The target is a TetR family transcriptional regulator from Nocardioides.

Target sequence: MTPSDPIAAATPKGEATRRRIMEAAMTEFAQHGIAGARVDRIAAAASSNKAQLYAYFGSKDRLFDTVFRASLERIVEVVPISAEDLADWAVRLYDEYLAHPELIRLATWSRLERRPTGHLTEDRLDEAKLAAIASAQESGGIRALPGAEPFDVMAMVISMSMAWSPVSNVYAATAAEPARVHRQRRELLRESVRRVFSTDD

Starting binder sequence: GPTPEERREFLRRVEEANEASDEGNEEGDEELHQLILEIARMAAADGGDPEQVLIDLADQEPDDYDAFVAALIDQI

Folding the sequences together gives this model.
């Protein structure tokens, strides 16, 4: 009988395998949704197998939750809010949605298949953004608007940033469109957010 | 512990569920998951954590699906 391995320590090889499965799952879920996703395709794309996938993640539903949470954490990290420059934040979100459309596709599938009403995500992920908006409202860094709660400000700015996102119901853009078209959209988005929320005027 | 016949029956059920899962059968996916977890509960014994049994086995990087299942059944 060998000594037991350390608790909570992941081996580097096991961590690499989990990462490959997460990446393959993101592609599969983004393309096919939760119900349409196939575990056998995910395992094959990850150079793994279904038993190993279930061992690490438990189920297709838990795998989706893990992938979606990781994606939300990543966008908070790589596109941190600029509460005193919401226009800049909106434009950075626009760029991120085009470069990595997987998140907004996962969010759309989650809305349609799992959470048809109310909040899409747990409040914890928005706490820092909401606190930053509230502070900027109190300091005069955001235009005073009647009844504008921090959550509503965040929701409006995020929605404006998605006007041409890859999941837009009006016009779904891709990164491959001409640079001048993207520049025109960024300019319109920036100016629109400034007119609504900026105190610069 | 389980008899040789019981071990063979677990293998048969796992193979059947895996074939259904490979054909895109959602019921097969769920059956496969529950069977693997059932075997892990037996391997964990009293007070053990079946999910940790599976994680530890996965971290050993079995060569393929058959190797994973065989190693899991060997623990019961």
């Amino acid at each position: 009988m060998t000594p037991s391995d350390p608790i909570a320590a992941a081996t580097p090889k096991g961590e690499a395998t989990r990462r490959r499965i997460m990446e393959a799952a993101m592609t599969e879920f983004a393309q096919h949704g939760i119900a349409g996703a196939r575990v056998d395709r995910i395992a094959a794309a990850a150079s793994s197998n279904k038993a190993q996938l279930y061992a690490y993640f438990g189920s297709k539903d838990r795998l989706f939750d893990t992938v979606f949470r990781a994606s939300l954490e990543r966008i908070v990290e790589v596109v941190p809010i600029s509460a005193e420059d919401l226009a800049d934040w909106a434009v950075r979100l626009y760029d991120e949605y085009l470069a990595h459309p997987e998140l907004i596709r996962l969010a759309t599938w989650s809305r349609l298949e799992r959470r048809p009403t109310g909040h899409l995500t747990e409040d914890r992920l928005d706490e820092a953004k909401l606190a930053a908006i509230a502070s900027a409202q109190e300091s005069g860094g955001i235009r005073a608007l009647p009844g504008a709660e921090p959550f509503d400000v965040m929701a409006m700015v995020i929605s404006m940033s998605m006007a041409w996102s890859p999941v837009s119901n009006v016009y779904a853009a891709t990164a491959a469109e001409p640079a001048r078209v993207h520049r025109q959209r960024r300019e319109l988005l920036r100016e629109s957010v400034r007119r609504v929320f900026s105190t610069d005027d | 512990g389980p008899t040789p016949e019981e071990r063979r029956e677990f293998l048969r059920r796992v193979e059947e569920a895996n074939e259904a899962s490979d054909e895109g059968n959602e019921e097969g996916d769920e059956e496969l998951h529950q069977l693997i977890l059932e075997i892990a509960r037996m391997a964990a014994a009293d007070g053990g954590d079946p999910e940790q049994v599976l994680i530890d086995l996965a971290d050993q990087e079995p060569d393929d699906y058959d190797a994973f299942v065989a190693a899991l059944i060997d623990q019961i």

Binding was never measured here, so every structure and outcome below is a computed prediction.

Would Asp29→Ser and Phe68→Asn strengthen the starting binder's grip? No, the predicted grip is far weaker, with no reliable placement on the target. Originally, Asp29 makes a backbone hydrogen bond with target Tyr54, and Phe68 covers target Ala51, Gln52 and Ala55. Polar asparagine probably suits those alanines poorly, though either mutation could be responsible.

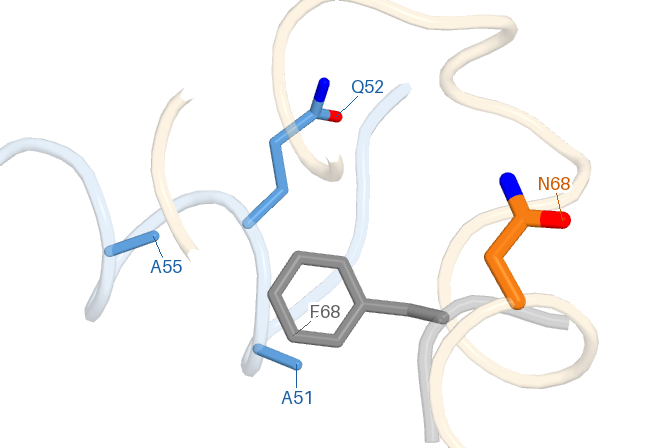
Phe68→Asn beside target Ala51, Gln52 and Ala55, with the old side chain gray, the new one orange and target residues blue. Each close-up shows one of several predicted models, with close polar atoms joined by dashes; a bond that most other predictions lack is treated as absent in the text.

Do Gly24→Glu, Ala58→Thr, Glu61→Ser and Phe68→Leu compromise recognition? Yes, predicted recognition suffers severely, and the binder's position becomes uncertain. Gly24 only grazes target Arg38, but Ala58 nestles against target Tyr56 and Glu61 hydrogen-bonds to target Thr17. Branched threonine may crowd Tyr56, while leucine may cover the target's alanines less well than a ring.

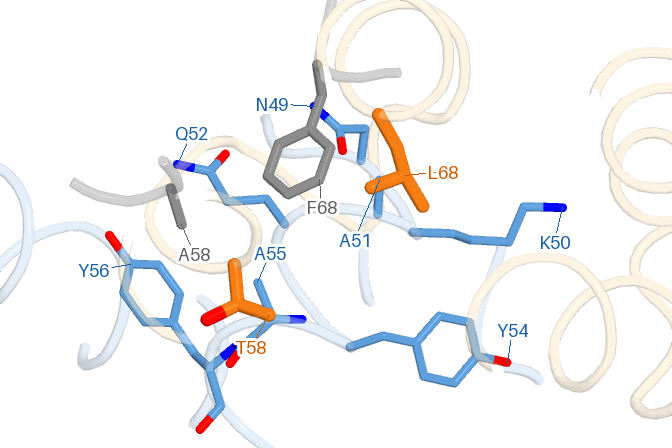
Ala58→Thr and Phe68→Leu, overlaid on the earlier pose, near target Ala51, Gln52, Ala55 and Tyr56.

Do Ser21→Lys and Tyr65→Val make the binder stickier? No, it is predicted to be about equally sticky. Position 21 loses its hydrogen bond to target Lys50, whose salt bridge shifts from binder Asp22 to Asp29. Valine keeps tyrosine's contacts with target Asn49 and Ala51, suggesting that this ring is dispensable.

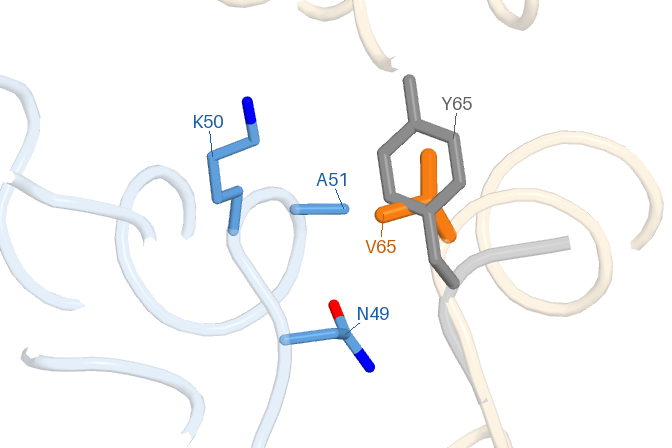
Tyr65→Val beside target Asn49, Lys50 and Ala51.

Were the binder to carry Ile55→Val and Tyr65→His, how would it fare against the reference, still the starting design? Likely better. Ile55 only skims the target, whereas valine rests against target Ile7 and Tyr56. His65 keeps target Asn49 but releases Ala51. The shorter valine may fit more snugly, though its effect is not isolated. Both mutations enter the reference.

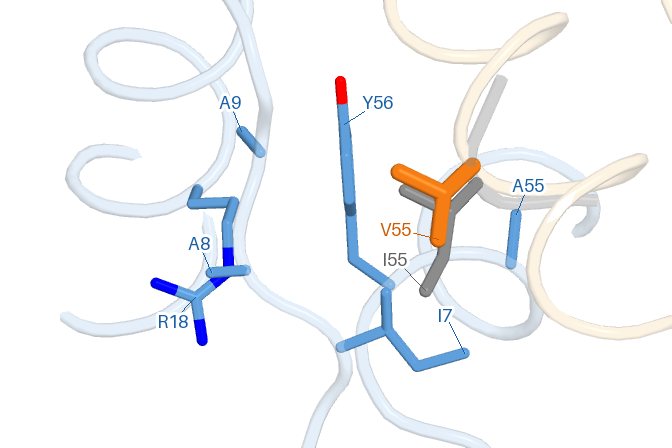
Ile55→Val near target Ile7, Arg18, Ala55 and Tyr56.

Would Phe10→Leu and His33→Arg tighten the grip? Yes, predicted binding strengthens, and both are carried forward. Position 10 has no stable target contact either way, and arginine lies against target Tyr54, Gly58 and Ser59 just as histidine does. The contacts do not explain this gain.

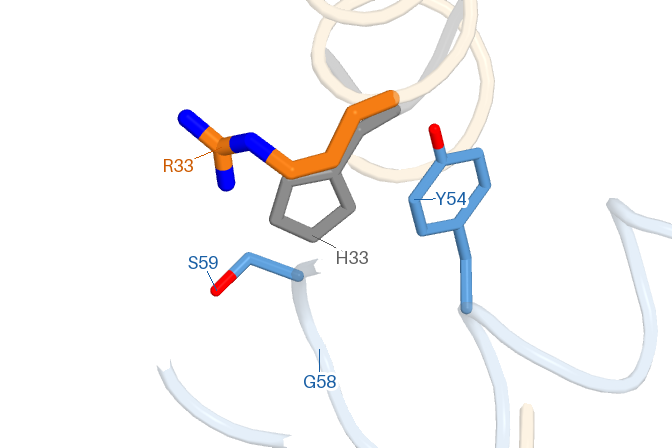
His33→Arg beside target Tyr54, Gly58 and Ser59.

Do Leu37→Tyr and Asp64→Ser compromise recognition? No, modelled recognition is essentially unaffected, and neither is kept. Before and after, position 37 makes no lasting target contact and position 64 merely brushes target Asn49.

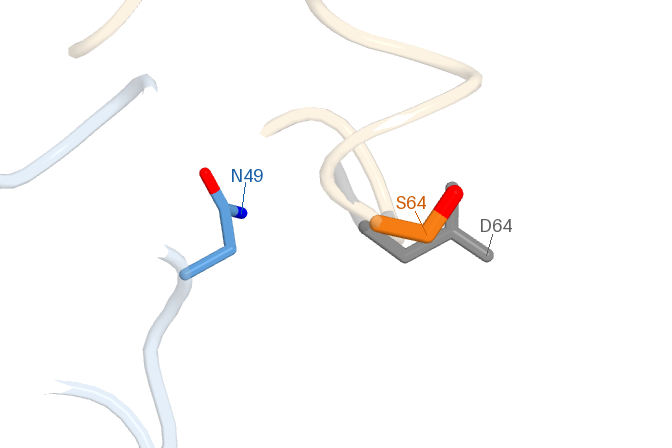
Asp64→Ser beside target Asn49.

Do Gln52→Lys and Ala58→Ile make the binder stickier? No, it is predicted to be much less sticky. Binder position 52 loses a faint contact with target Ile7. Ile58 touches target Ala55 and Tyr56 but lacks alanine's backbone hydrogen bond with target Gln52. Binder Glu51 also loses its salt bridge to target Arg62, and binder Val55 leaves Tyr56, suggesting that bulk at 58 wedges the helix away.

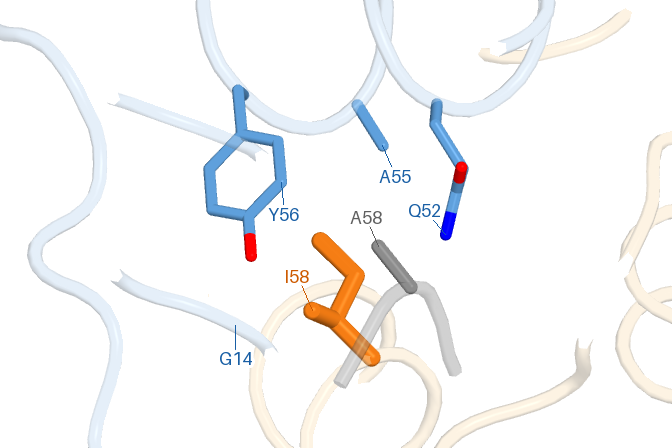
Ala58→Ile among target Gly14, Gln52, Ala55 and Tyr56.

With Glu26→Asp, Leu54→Phe, Asp59→Ser and Phe68→Met, how would the binder fare? Likely far worse than the reference. Position 26 stays peripheral, and Phe54 adds contact with target Tyr54. However, Ser59 gives up aspartate's hydrogen bonds with target Tyr56, binder Val55 parts from that ring, and Met68 misses target Ala55. A looser hold on Ala55 and Tyr56 is a plausible cause.

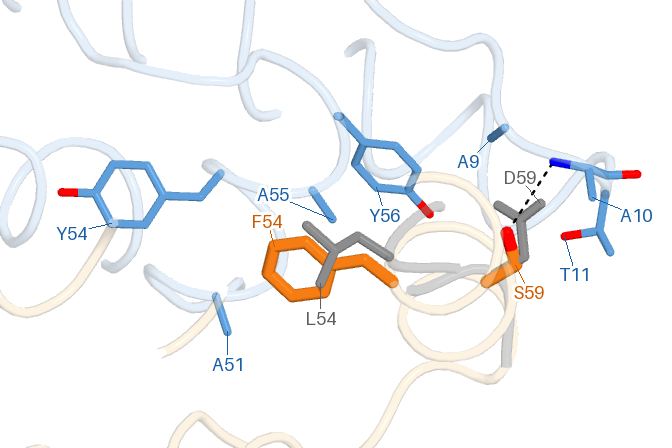
Asp59→Ser and Leu54→Phe near target Ala10, Tyr54, Ala55 and Tyr56.

Would Leu37→Tyr, Glu61→Ser, Asp64→Ser and Ala70→Asp strengthen the grip? Yes, computed binding is stronger, and this candidate becomes the reference. Tyr37 now reaches target Gly58. Ser61 and Ser64 make backbone hydrogen bonds with target Lys13 and Asn49, respectively, while position 70 stays out of contact. Binder Asp63 takes over Glu61's partners, gaining a salt bridge to target Lys13 and a hydrogen bond to target Thr17.

Since the mutations at 37 and 64 change little by themselves, the gain appears to need Ser61, Asp70 or both. Perhaps removing the long glutamate lets the loop settle with a better-placed acid.

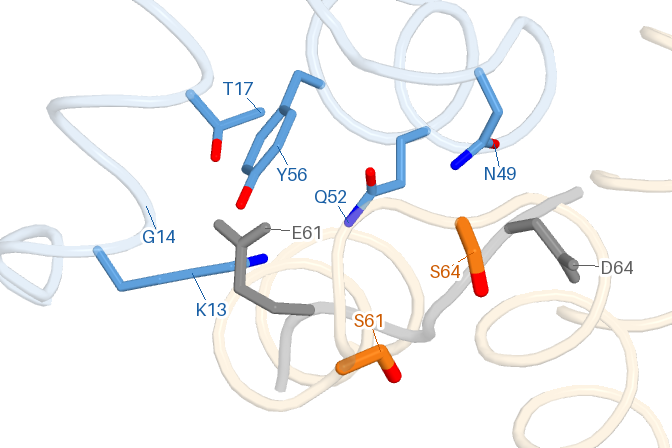
Glu61→Ser and Asp64→Ser near target Lys13, Thr17 and Asn49.

Do Asp29→Tyr, Ile36→Phe, Ser61→Leu and Ser64→His impair recognition? Yes, predicted recognition falls sharply, and no dependable bound arrangement emerges. In the reference, Ile36 meets target Ala51, while the other mutated positions make backbone hydrogen bonds with target Tyr54, Lys13 and Asn49. Every replacement is larger and could obstruct such close approaches.

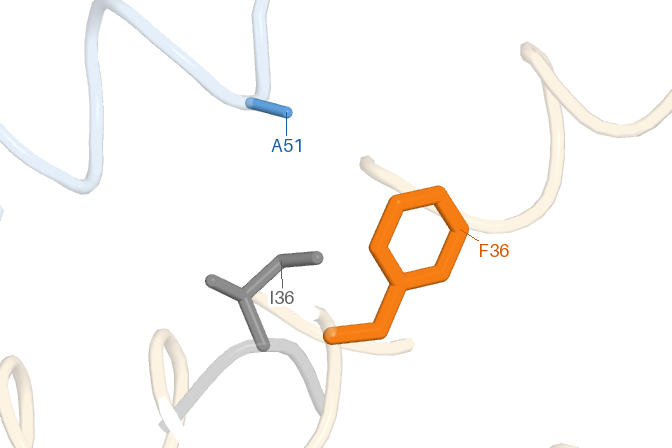
Ile36→Phe beside target Ala51.

Do Glu51→Leu and Asp59→Ser make the binder stickier? No, the prediction is a less sticky binder. Leucine trades the salt bridge with target Arg62 for contact with target Pro3. Ser59 engages target Ala10 and Thr11 and keeps the backbone bond with target Tyr56, but loses the side-chain one. The new contacts apparently cannot replace what the acids provide.

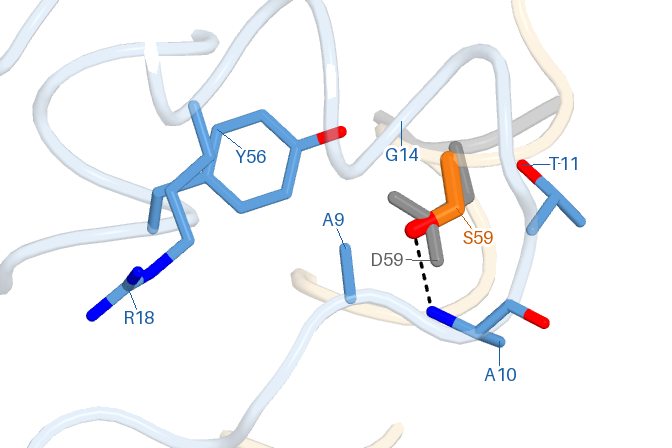
Asp59→Ser near target Ala10, Thr11 and Tyr56.

How would a candidate carrying Glu26→Gln, Ile36→Arg, Tyr37→Arg and Leu54→Ala compare? It would likely fare far worse than the reference, and its placement is unresolved. Glu26 is marginal, but Ile36, Tyr37 and Leu54 cover target Ala51, Gly58 and Ala55, respectively. Arginines probably bring charge onto a surface that cannot compensate for it, while alanine may leave a gap.

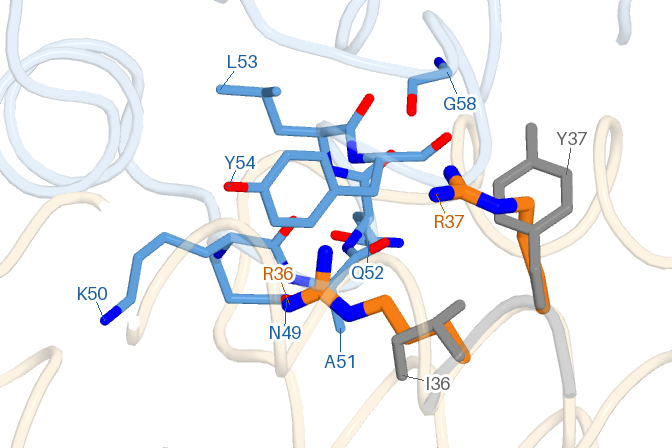
Ile36→Arg and Tyr37→Arg, overlaid on the earlier pose, near target Ala51, Tyr54 and Gly58.

Would Asp22→Glu and Ile36→Lys firm up the grip? No, predicted binding weakens greatly, leaving no trustworthy model of the complex. Asp22 forms a salt bridge with target Lys50 and a backbone hydrogen bond with target Arg38. Glutamate keeps the charge but may overreach, and lysine could bury a charge where Ile36 meets target Ala51. The effects cannot be separated.

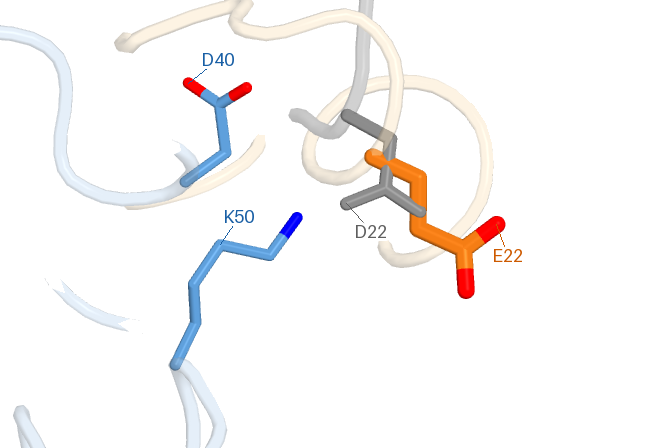
Asp22→Glu, overlaid on the earlier pose, near target Asp40 and Lys50.

Do Glu26→Ile, Asp29→His, Leu54→Phe and Asp59→Met compromise recognition? Yes, it is predicted to deteriorate badly, and the new contacts are too uncertain to read. Methionine cannot reproduce Asp59's side-chain hydrogen bond to target Tyr56. The larger residues at 29 and 54 may also disturb the fit against target Tyr54 and Ala55.

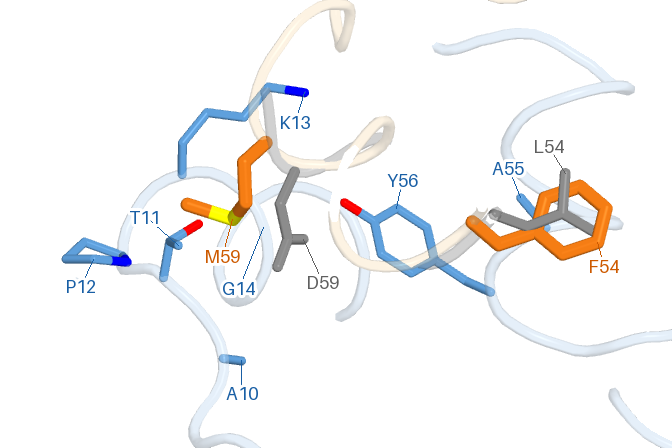
Asp59→Met and Leu54→Phe, overlaid on the earlier pose, near target Thr11, Ala55 and Tyr56.

Do Asp29→Ala and Ser64→Gly make the binder stickier? No, it is expected to be far less sticky, with no convincing docked position. The original residues bond with target Tyr54 and Asn49, respectively, through backbone atoms. Side chains can still matter to such bonds: glycine may loosen the loop, and alanine removes an acid near target Lys50.

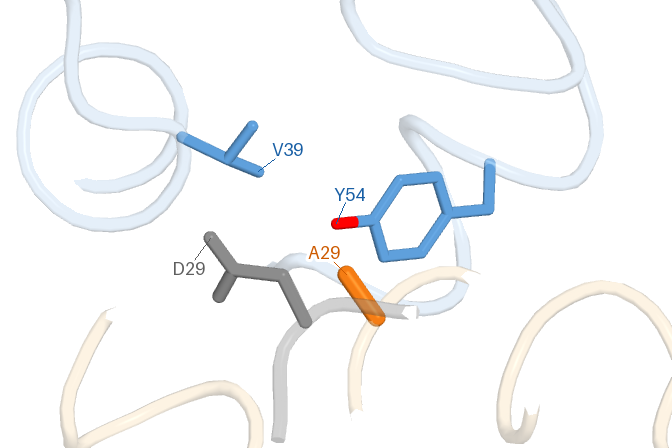
Asp29→Ala near target Val39 and Tyr54.

Were the binder to carry Arg33→Ile and Tyr37→Phe, how would it fare? Likely worse than the reference. Position 33 still meets target Tyr54 and Ser59, and position 37 target Gly58. Elsewhere, binder Glu51 loses its salt bridge to target Arg62, and binder Asp29 and Ala58 lose backbone bonds with target Tyr54 and Lys13. Removing polar groups here may subtly shift the whole binder.

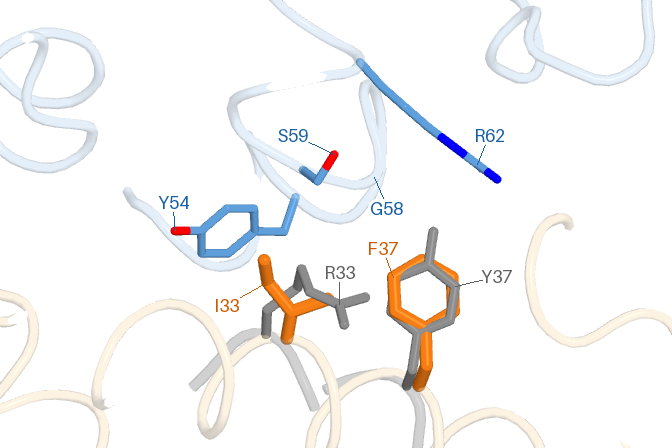
Arg33→Ile and Tyr37→Phe near target Tyr54, Gly58, Ser59 and Arg62.

Would Glu23→Asp, Arg33→Glu, Asp63→Glu and Phe68→Tyr strengthen the grip? No, the modelled grip is much weaker. Position 23 loses only a glancing contact, and position 33 keeps its partners. Asp63, however, forms salt bridges with target Lys13 and Arg20 and hydrogen bonds with target Thr17, Asn49 and Gln52, and glutamate retains none. Neighboring backbone bonds vanish too, and Tyr68 loses target Gln52. Side-chain length at 63 probably matters, although the other mutations may contribute.

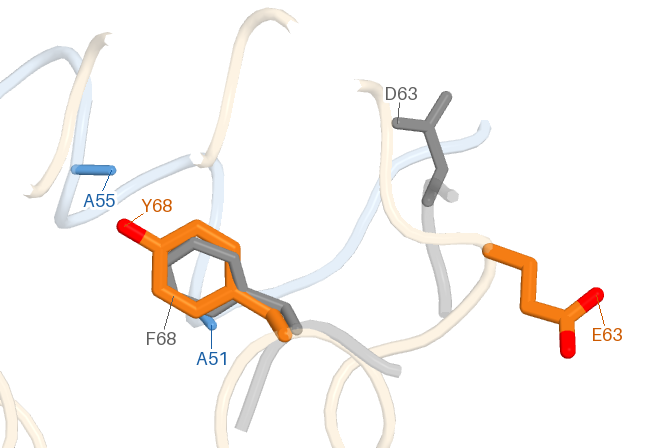
Asp63→Glu and Phe68→Tyr with target Ala51 and Ala55, the old binder overlaid on the new pose.

The best design overall is the ninth candidate, predicted to bind far better than the start, with a confidently modelled interface. It carries Phe10→Leu, His33→Arg, Leu37→Tyr, Ile55→Val, Glu61→Ser, Asp64→Ser, Tyr65→His and Ala70→Asp.

Its sequence: GPTPEERRELLRRVEEANEASDEGNEEGDEELRQLIYEIARMAAADGGDPEQVLVDLADQSPDSHDAFVDALIDQI

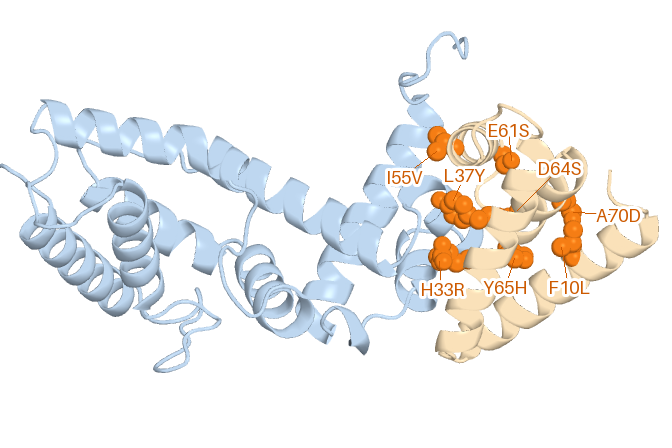
The final complex, with the target pale blue, the binder pale orange and side chains that differ from the start as orange spheres.

Every candidate combines mutations, so what this target wants at any single position is an inference. The predictions favor a nonpolar center, with binder Leu32, Ile36, Leu54, Val55 and Phe68 covering the target helix from Lys50 to Tyr56, and a small Ala58 tucked against Tyr56. At the edge, they favor binder Arg33 and Tyr37, which combine packing surface with polar tips.

Around that center, they favor precisely placed binder acids: Asp22 for target Lys50, Asp29 beside target Tyr54, Glu51 for target Arg62, Asp59 for target Tyr56, and Asp63 for target Lys13 and Arg20, flanked by small serines at 61 and 64. They disfavor positive charge at 36, added bulk at 58 or at those serines, replacing Phe68 or Asp29, and lengthening Asp22 or Asp63, even when the charge is preserved.